The target is a DUF4945 domain-containing protein from Chitinophaga.

Target sequence: MKKIWIVFAVLLCCGACRKADIADKPGVSLPPVTNLALTAKDAGHVTLSWQIPTAIPTEIQQPLSVSVEVTQIVSAMKTISLSTELLPGAPVTYEYTLPDAAATYHFTVKLVGNTKKVDVNYSGTVYSPGETVANK

Starting antibody Fv, numbered sequentially along each chain: VH: QVQLKQSGPGLVQPSQSLSITCTVSGFSLTSYGVHWVRQSPGKGLEWLGVIWGAGNKHYNTPFTSRLSINKDNSKSQVFFKMNSLQSNDTAIYYCARTGYGEPFVLAYWGQGTLVTVSA VL: DILLTQSPVILSVSPGERVSFSCRASQSDNNAVHWYQQRTNGSPRLLIKYDDMLESGIPSRFSGSGSGTDFTLSINSVESEDIADYYCQQNYNFRLTFGAGTKLELK

Co-folded model of the target and the binder:
Amino acid sequence: MKKIWIVFAVLLCCGACRKADIADKPGVSLPPVTNLALTAKDAGHVTLSWQIPTAIPTEIQQPLSVSVEVTQIVSAMKTISLSTELLPGAPVTYEYTLPDAAATYHFTVKLVGNTKKVDVNYSGTVYSPGETVANK
Amino acid sequence: QVQLKQSGPGLVQPSQSLSITCTVSGFSLTSYGVHWVRQSPGKGLEWLGVIWGAGNKHYNTPFTSRLSINKDNSKSQVFFKMNSLQSNDTAIYYCARTGYGEPFVLAYWGQGTLVTVSA
Amino acid sequence: DILLTQSPVILSVSPGERVSFSCRASQSDNNAVHWYQQRTNGSPRLLIKYDDMLESGIPSRFSGSGSGTDFTLSINSVESEDIADYYCQQNYNFRLTFGAGTKLELK
């Protein structure tokens, strides 16, 4: 059907996109958040902050959501997922009350979006790569 | 040696309040969470809430409107108060301490306080 | 809500036999399961934490295993002092939930 590689055009913009995005992509991708940081407000309370990249594929419905997964690190070999919260409206901060500040928690932040077009062969939900910070 | 000692048994009239004191020894309340759990024939073991070392709290959703957990670190005491008791609140009430850095593991338990709500 | 289903309700075994207690979570999740023993007129006692970690002071005949939705507590050679009720527990969204328990009795 469509053939063609936009090889000629892609070579013109190789710095921004790769051949693979055209020839074999099953869906679109989201960039990760940047500048993810965690600061303590007081004993037992933390604030996460991040930035959302401006270059979001037009195939993705906006505003995005943000997924925050909280994981307790019990040991090098055992981690426990405590919660995953989906934050609507593309927020750039998240406040969290620690259960026990003596424990070690990892916070993994992903962008989440839905494709504008429904394709029965692929999930309409797209997740970015995660970025992770810890309380200690 | 770690101990949690609870105030004695209680008979409570319907719609009255329940108060239980958990007096602890062998550790500092600033370093551990203290959970409250009750046990009844109808509901088994049921988690009620927790107060953390820093004084922050979480209550189980059904109890948020009538439960209050507080503590006095210098007296090594945790105070449990629940309002508006009904007959289905008849249970044995426990306080329990976490493991260090193990917020959802109940490592040491009090002896329990039998609370009977008269019909 | 997360439901923890323990089976069977009652285990009847002879001394020295191996016994296993089942705990099934109603949702597949990443949360650990902890196991407690409660003797008649006693308070619960922590046996196993984080699925398979034996608590200090607990006899080595106790062990835990499992992941996902299916978890098991085992006693490899039952002793008379093991007559008790056994409960599994996990946390989900910061709430603690307990199974209904399994009673261990000797024949």
């Amino acid at each position: 059907m469509k053939k063609i590689w936009i090889v000629f055009a892609v070579l013109l913009c190789c710095g921004a996109c790769r051949k693979a995005d055209i020839a074999d992509k099953p869906g679109v991708s989201l960039p990760p958040v940047t500048n993810l940081a965690l600061t303590a407000k007081d004993a037992g309370h933390v604030t996460l902050s991040w930035q959302i990249p401006t270059a979001i594929p037009t195939e993705i419905q906006q505003p995005l959501s943000v997924s925050v997964e909280v994981t307790q690190i019990v040991s090098a070999m055992k981690t426990i997922s405590l919660s995953t919260e989906l934050l609507p409206g593309a927020p750039v901060t998240y406040e969290y009350t620690l259960p026990d500040a003596a424990a070690t928690y990892h916070f993994t932040v992903k962008l989440v979006g839905n494709t504008k077009k429904v394709d029965v062969n692929y999930s309409g939900t797209v997740y970015s790569p995660g970025e992770t910070v810890a309380n200690k | 040696q770690v101990q949690l000692k609870q105030s004695g048994p209680g008979l409570v009239q319907p719609s009255q309040s329940l108060s239980i004191t958990c007096t602890v020894s062998g550790f500092s309340l600033t370093s551990y969470g203290v959970h409250w759990v009750r046990q009844s024939p109808g509901k088994g073991l049921e988690w009620l809430g927790v107060i953390w070392g820093a004084g922050n709290k979480h209550y189980n959703t059904p109890f948020t409107s009538r439960l209050s957990i507080n503590k006095d670190n210098s007296k090594s005491q945790v105070f449990f108060k629940m309002n508006s008791l009904q007959s289905n609140d008849t249970a044995i009430y426990y306080c329990a301490r976490t493991g260090y850095g193990e917020p959802f593991v109940l490592a040491y338990w009090g002896q329990g306080t039998l609370v009977t709500v008269s019909a | 809500d997360i439901l923890l289903t323990q089976s069977p309700v009652i285990l009847s075994v002879s001394p020295g036999e191996r016994v296993s207690f089942s705990c099934r979570a109603s949702q597949s999740d990443n949360n650990a399961v902890h196991w407690y023993q409660q003797r008649t007129n006693g308070s619960p006692r922590l046996l196993i934490k984080y699925d398979d970690m034996l608590e200090s002071g607990i006899p080595s005949r106790f062990s835990g295993s499992g992941s996902g939705t299916d978890f098991t507590l085992s006693i490899n050679s039952v002793e008379s002092e093991d007559i008790a009720d056994y409960y599994c527990q996990q946390n989900y969204n910061f709430r603690l939930t307990f199974g209904a328990g399994t009673k261990l009795e000797l024949k």

All structures and binding outcomes here were predicted by computer, not measured.

The first round made the light-chain substitution F94Q in CDR-L3, and the modelled interface improved. Phe94 had rested against the target's Leu82, Ser83 and Pro99. Glutamine kept the Pro99 contact and hydrogen-bonded to the target's Tyr96 and the backbone of Thr97, while light-chain Asn93 gained a backbone hydrogen bond with target Leu82. An amide may suit this spot because it can use polar groups that a phenyl ring cannot. This design became the current lead.

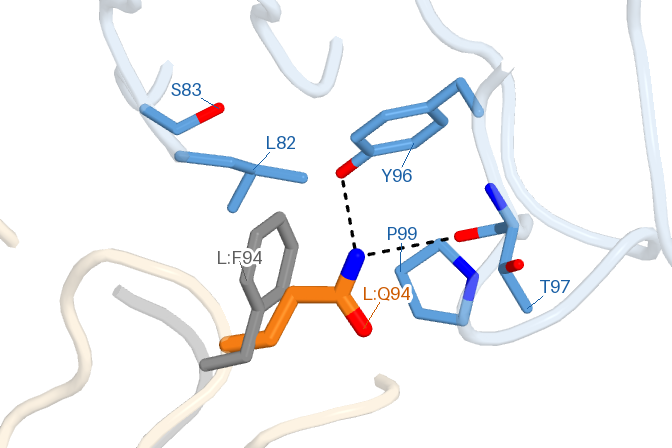
Light-chain F94Q near target Leu82, Tyr96, Thr97 and Pro99, with the old side chain gray, the new one orange and target residues blue. Throughout, dashed lines are the polar contacts of just the one model drawn; the text follows the consensus of the predictions, so the two can differ.

Round two combined heavy-chain P103Y in CDR-H3 with light-chain N30Y in CDR-L1. Predicted affinity was far lower. Pro103 had nestled against the target's Gln72, Pro99 and Asp100, while Asn30 only grazed target residues 79 to 81. The variant could not be placed reliably on the target. Either bulky ring might have been hard to accommodate, and losing proline may have loosened its loop.

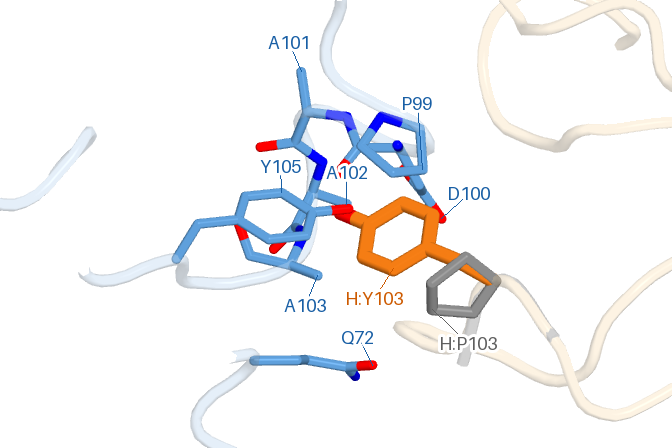
Heavy-chain P103Y laid onto the earlier pose, beside target Gln72, Pro99 and Asp100.

Next came light-chain N31I in CDR-L1, which scored above the current lead and replaced it. Asn31 had only brushed the target's Ser81, and isoleucine made no consistent contact. Light-chain Tyr92 settled against Ser81, while light-chain Gln94 lost its hold on target Thr97 and Pro99. These contacts do not clearly explain the gain, which may have come indirectly through loop shape.

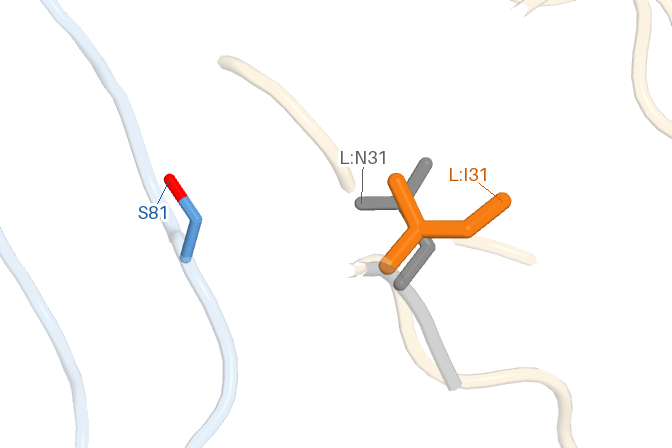
Light-chain N31I near target Ser81.

With light-chain N30L and A32E, both in CDR-L1, the antibody was predicted to bind more weakly. In the current lead, Asn30 hydrogen-bonded to the backbone of the target's Thr79 and paired backbone to backbone with Ser81, while Ala32 lay against Ile80. The variant adopted a different pose, with Glu32 forming a salt bridge to target Lys3 and Leu30 skimming Lys3 and Thr84. Removing a polar group and putting a charge beside Ile80 could each have disfavored the original arrangement.

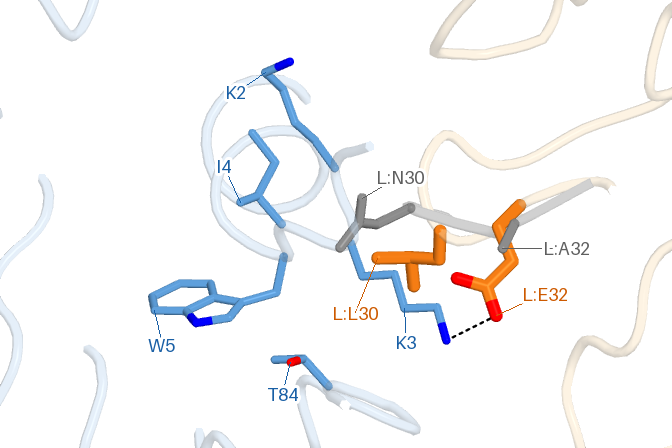
Light-chain N30L and A32E near target Lys3 and Thr84, with the old binder laid onto the new pose.

Round five paired heavy-chain P103I with light-chain D51G in CDR-L2, and the modelled interface deteriorated sharply. Ile103 still touched the target's Gln72 and Pro99 but exchanged Asp100 for Tyr105. Glycine could not replace Asp51's salt bridge to target Lys78. Heavy-chain Tyr100 also left target Ala102, and backbone hydrogen bonds from heavy-chain Gly101 to Asp100 and from light-chain Asn30 to Ser81 disappeared. The lost charge pair and an altered CDR-H3 are both plausible causes.

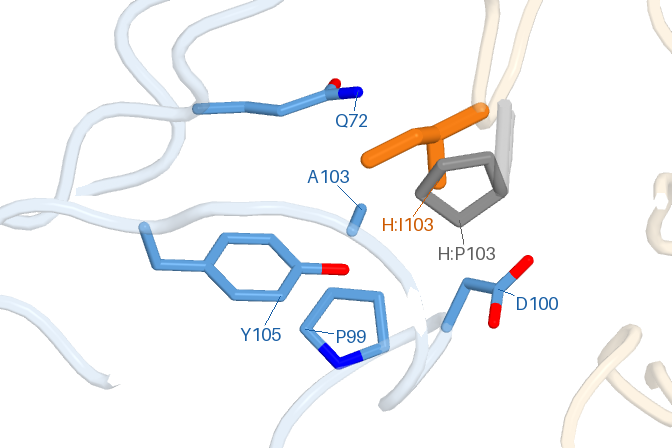
Heavy-chain P103I among target Gln72, Pro99, Asp100 and Tyr105.

Light-chain Y50F, in CDR-L2, scored below the current lead. Tyr50 had covered the target's Val74 and Ile80 while hydrogen-bonding to Gln72. Phenylalanine retained the hydrophobic packing and added contact with target Lys78, including a backbone hydrogen bond, but lost the bond to Gln72. As only a hydroxyl was removed, this position may prefer a side chain with a polar tip.

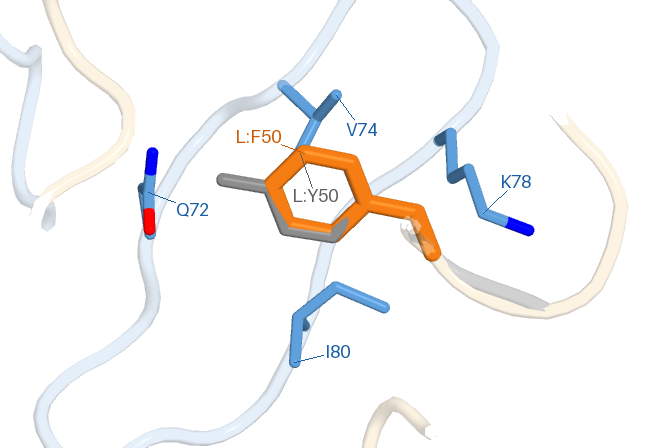
Light-chain Y50F with target Gln72, Val74, Lys78 and Ile80, the old binder laid onto the new pose.

After light-chain Y92N in CDR-L3, predicted affinity was about the same, so the current lead stayed. Tyrosine had leaned on the target's Ser81 and Leu82, whereas the smaller asparagine hardly reached Ser81. Nearby light-chain contacts rearranged: Asn93 moved its backbone bond from target Leu82 to Ser81, Asn30 traded its Thr79 bond for packing on Ile80, and Ile31 bonded through its backbone to Lys78. These may have compensated for the missing ring.

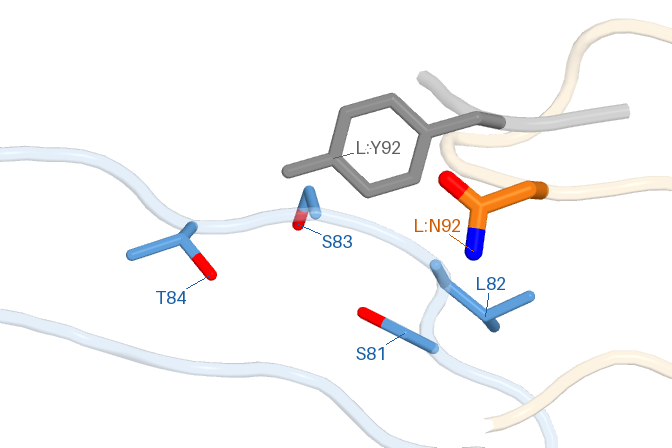
Light-chain Y92N beside target Ser81, Leu82, Ser83 and Thr84.

Round eight introduced heavy-chain F104P in CDR-H3, and the design was predicted to bind much more weakly. Phe104 had spanned the target's Leu82 and Pro99, a nonpolar patch joining a strand and a loop. With proline, no dependable pose emerged. Proline has far less reach and restricts the backbone, so both packing and loop shape probably suffered.

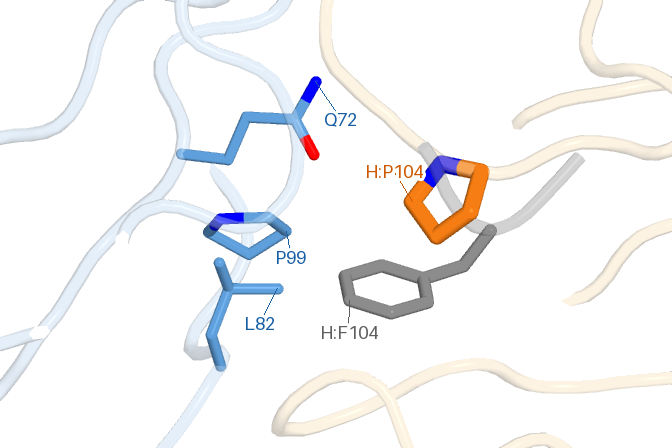
Heavy-chain F104P laid onto the earlier pose, near target Gln72, Leu82 and Pro99.

Heavy-chain Y100W and E102S, both in CDR-H3, together lowered predicted affinity. Tryptophan touched the target's Ala102 just as tyrosine had, and Ser102, like the glutamate before it, made only glancing contact. Light-chain Met53 gained packing on target Lys78, but heavy-chain Gly101 lost its backbone hydrogen bond to target Asp100. Changing both of the glycine's neighbors may have shifted it.

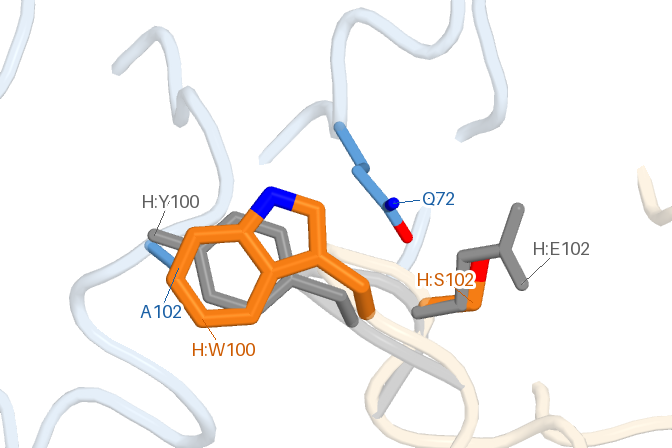
Heavy-chain Y100W and E102S near target Gln72 and Ala102.

Round ten tested light-chain N30S, which scored level with the current lead and was not kept. Serine gave up the hydrogen bond to the target's Thr79 but preserved the backbone pairing with Ser81 and packed against that residue. A small polar side chain seems sufficient here, perhaps because the backbone does much of the work.

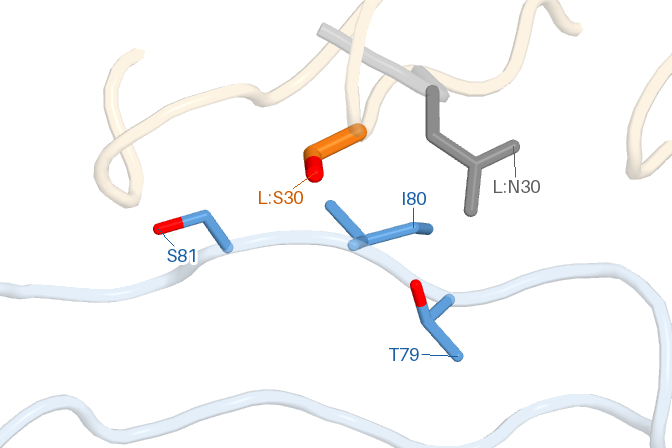
Light-chain N30S along target Thr79, Ile80 and Ser81, with the old binder laid onto the new pose.

Light-chain D29N in CDR-L1, together with light-chain Y92H, left the modelled interface about as good as before. Position 29 went from a faint contact with the target's Ser81 to none that persisted. His92 kept Ser81 but no longer packed on Leu82. As in round seven, light-chain Asn30 exchanged target Thr79 for Ile80, and light-chain Ile31 and Asn93 found new backbone bonds. This stretch of the target appears to accept several arrangements, and the current lead was retained.

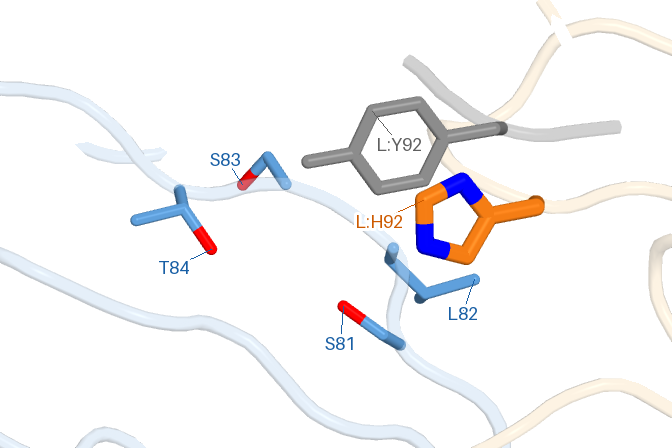
Light-chain Y92H beside target Ser81, Leu82, Ser83 and Thr84.

Round twelve brought heavy-chain W52Q in CDR-H2 and light-chain Y50R. Predicted affinity hardly changed, and neither was adopted. Gln52 took over tryptophan's contact with the target's Pro99. Arg50 stayed on target Val74 but lost Ile80 and the bond to Gln72, while light-chain Asn30 picked up Ile80 and Ser81 amid a reshuffling of hydrogen bonds. The Gln72 bond was therefore dispensable in this combination. Arginine does share tyrosine's mix of a nonpolar stem and a polar tip, which might explain why it was tolerated.

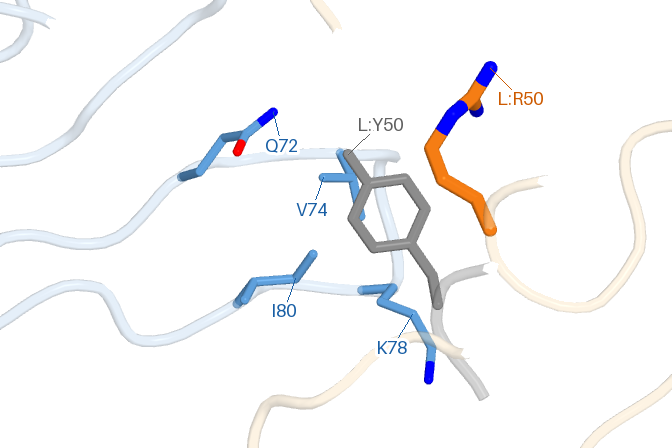
Light-chain Y50R with target Gln72, Val74, Lys78 and Ile80.

The heavy-chain pair Y100P and F104Y scored below the current lead. Tyr104 preserved the packing on the target's Leu82 and Pro99, but Pro100 lost tyrosine's contact with Ala102. Hydrogen bonds from light-chain Asn30 to target Thr79 and from light-chain Gln94 to target Tyr96 also vanished. Losing the ring at 100 is a plausible cause, though the new hydroxyl at 104 could have contributed.

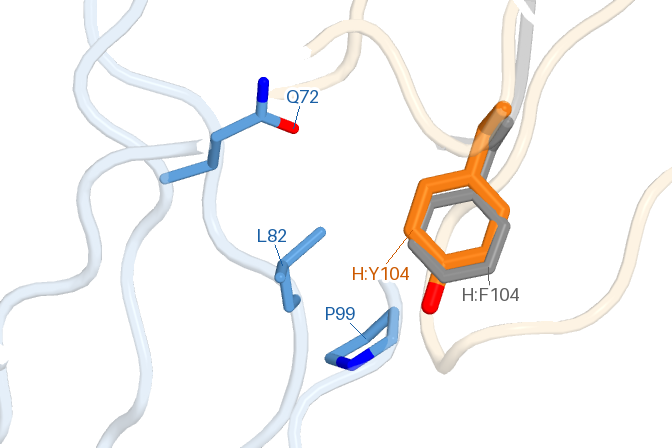
Heavy-chain F104Y near target Gln72, Leu82 and Pro99.

Round fourteen combined heavy-chain N56F in CDR-H2 with light-chain N91A in CDR-L3, and the antibody was predicted to bind more tightly. Asn56 had rested on the target's Thr97, and the larger phenylalanine reached Gly44 and His45 as well. Ala91 gave up a marginal contact with target Leu82. Beside it, light-chain Tyr92 and Asn93 gained hydrogen bonds to target Thr84, and Asn93 packed on Ser83, although Gln94 lost its bond to target Tyr96. The benefit could have come from wider coverage, a better-seated CDR-L3 or both. Both substitutions entered the current lead.

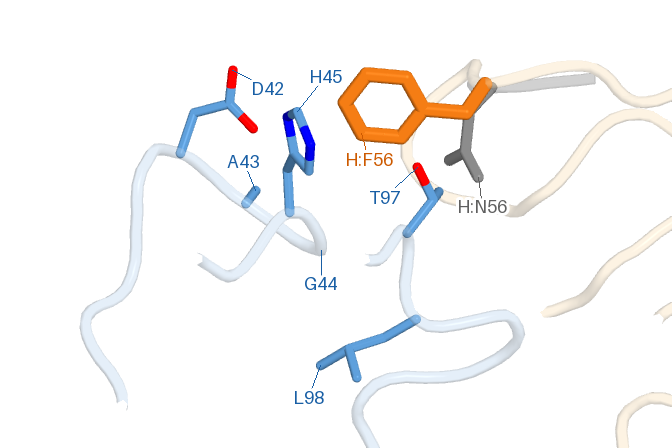
Heavy-chain N56F near target Gly44, His45 and Thr97.

With heavy-chain G101K in CDR-H3, the modelled interface deteriorated. Lysine kept glycine's backbone hydrogen bonds to the target's Gln72 and Asp100 and added packing on Ala102 and Ala103. However, its positive charge came close to target Lys136, and light-chain Met53 slipped off target Val74. Repulsion, or the loss of glycine's flexibility, may have outweighed the added contact.

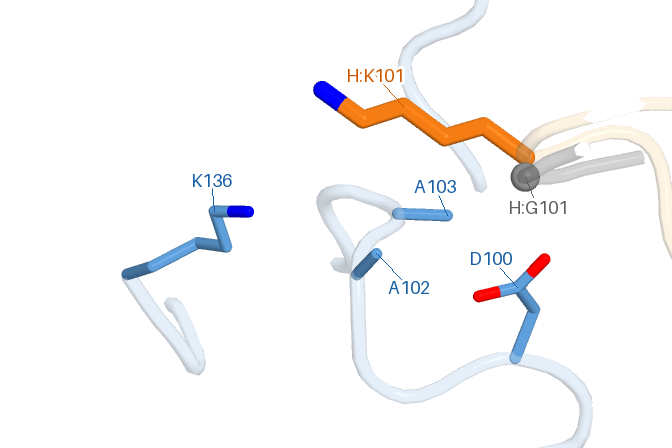
Heavy-chain G101K near target Asp100, Ala102, Ala103 and Lys136.

Round sixteen made heavy-chain A54I and F56Q in CDR-H2. Predicted affinity was higher, and this became the current lead. Ala54 had made no lasting contact, whereas isoleucine reached the target's Gly44. Gln56 kept Thr97 but released Gly44 and His45. A branched nonpolar side chain may fit well against the exposed backbone of a glycine, taking over part of the phenylalanine's role, but the two effects were not separated.

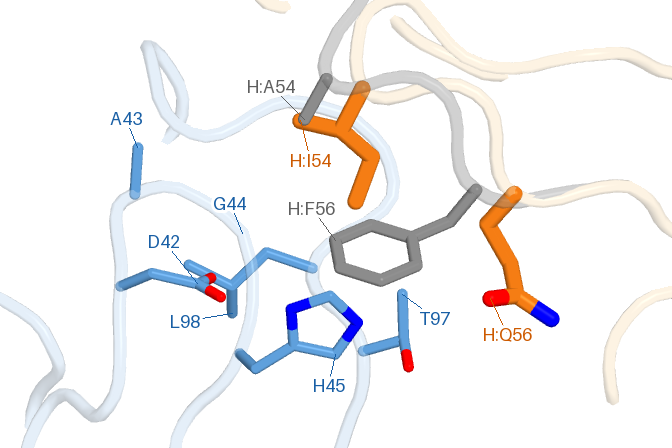
Heavy-chain A54I and F56Q near target Gly44, His45 and Thr97.

That design was the best overall, with a confidently modelled interface and far higher predicted affinity than the start. It carried heavy-chain A54I and N56Q and light-chain N31I, N91A and F94Q.

Final sequence: VH: QVQLKQSGPGLVQPSQSLSITCTVSGFSLTSYGVHWVRQSPGKGLEWLGVIWGIGQKHYNTPFTSRLSINKDNSKSQVFFKMNSLQSNDTAIYYCARTGYGEPFVLAYWGQGTLVTVSA VL: DILLTQSPVILSVSPGERVSFSCRASQSDNIAVHWYQQRTNGSPRLLIKYDDMLESGIPSRFSGSGSGTDFTLSINSVESEDIADYYCQQAYNQRLTFGAGTKLELK

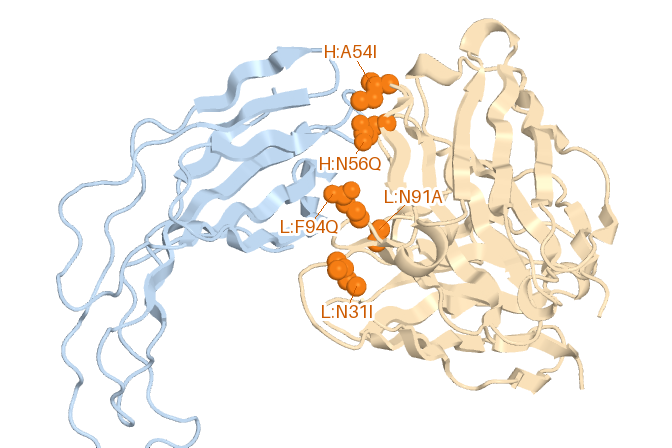
The whole final complex, with the target pale blue, the binder pale orange and side chains that differ from the start as orange spheres.

For the heavy chain, the predictions favor an aromatic residue at 104 across the target's Leu82 and Pro99, with Pro103 beside it and Tyr100 on target Ala102. They favor glycine at 101, its backbone bonded to target Gln72 and Asp100. In CDR-H2, the preferred combination is Ile54 on target Gly44 and Gln56 on Thr97, with Trp52 on Pro99, although glutamine was tolerated at 52 in one pairing.

For the light chain, they favor following the target's strand from Lys78 to Thr84. That means an acid at 51 opposite Lys78, a polar-tipped residue at 50 over Val74, a small polar residue at 30 and alanine at 32 against Ile80. Tyr92 and Asn93 supply packing and hydrogen bonds farther along, though 92 proved flexible when it was varied. Ile31, Ala91 and Gln94 belong to the favored design despite ending without steady target contacts.

The predictions argue most clearly against proline at heavy-chain 104, lysine at heavy-chain 101 and phenylalanine at light-chain 50. Replacing heavy-chain Pro103 or Tyr100, removing the light-chain acid at 51, or putting large hydrophobic residues at light-chain 30 or a charge at 32 also looks risky, though those changes were only tested in pairs.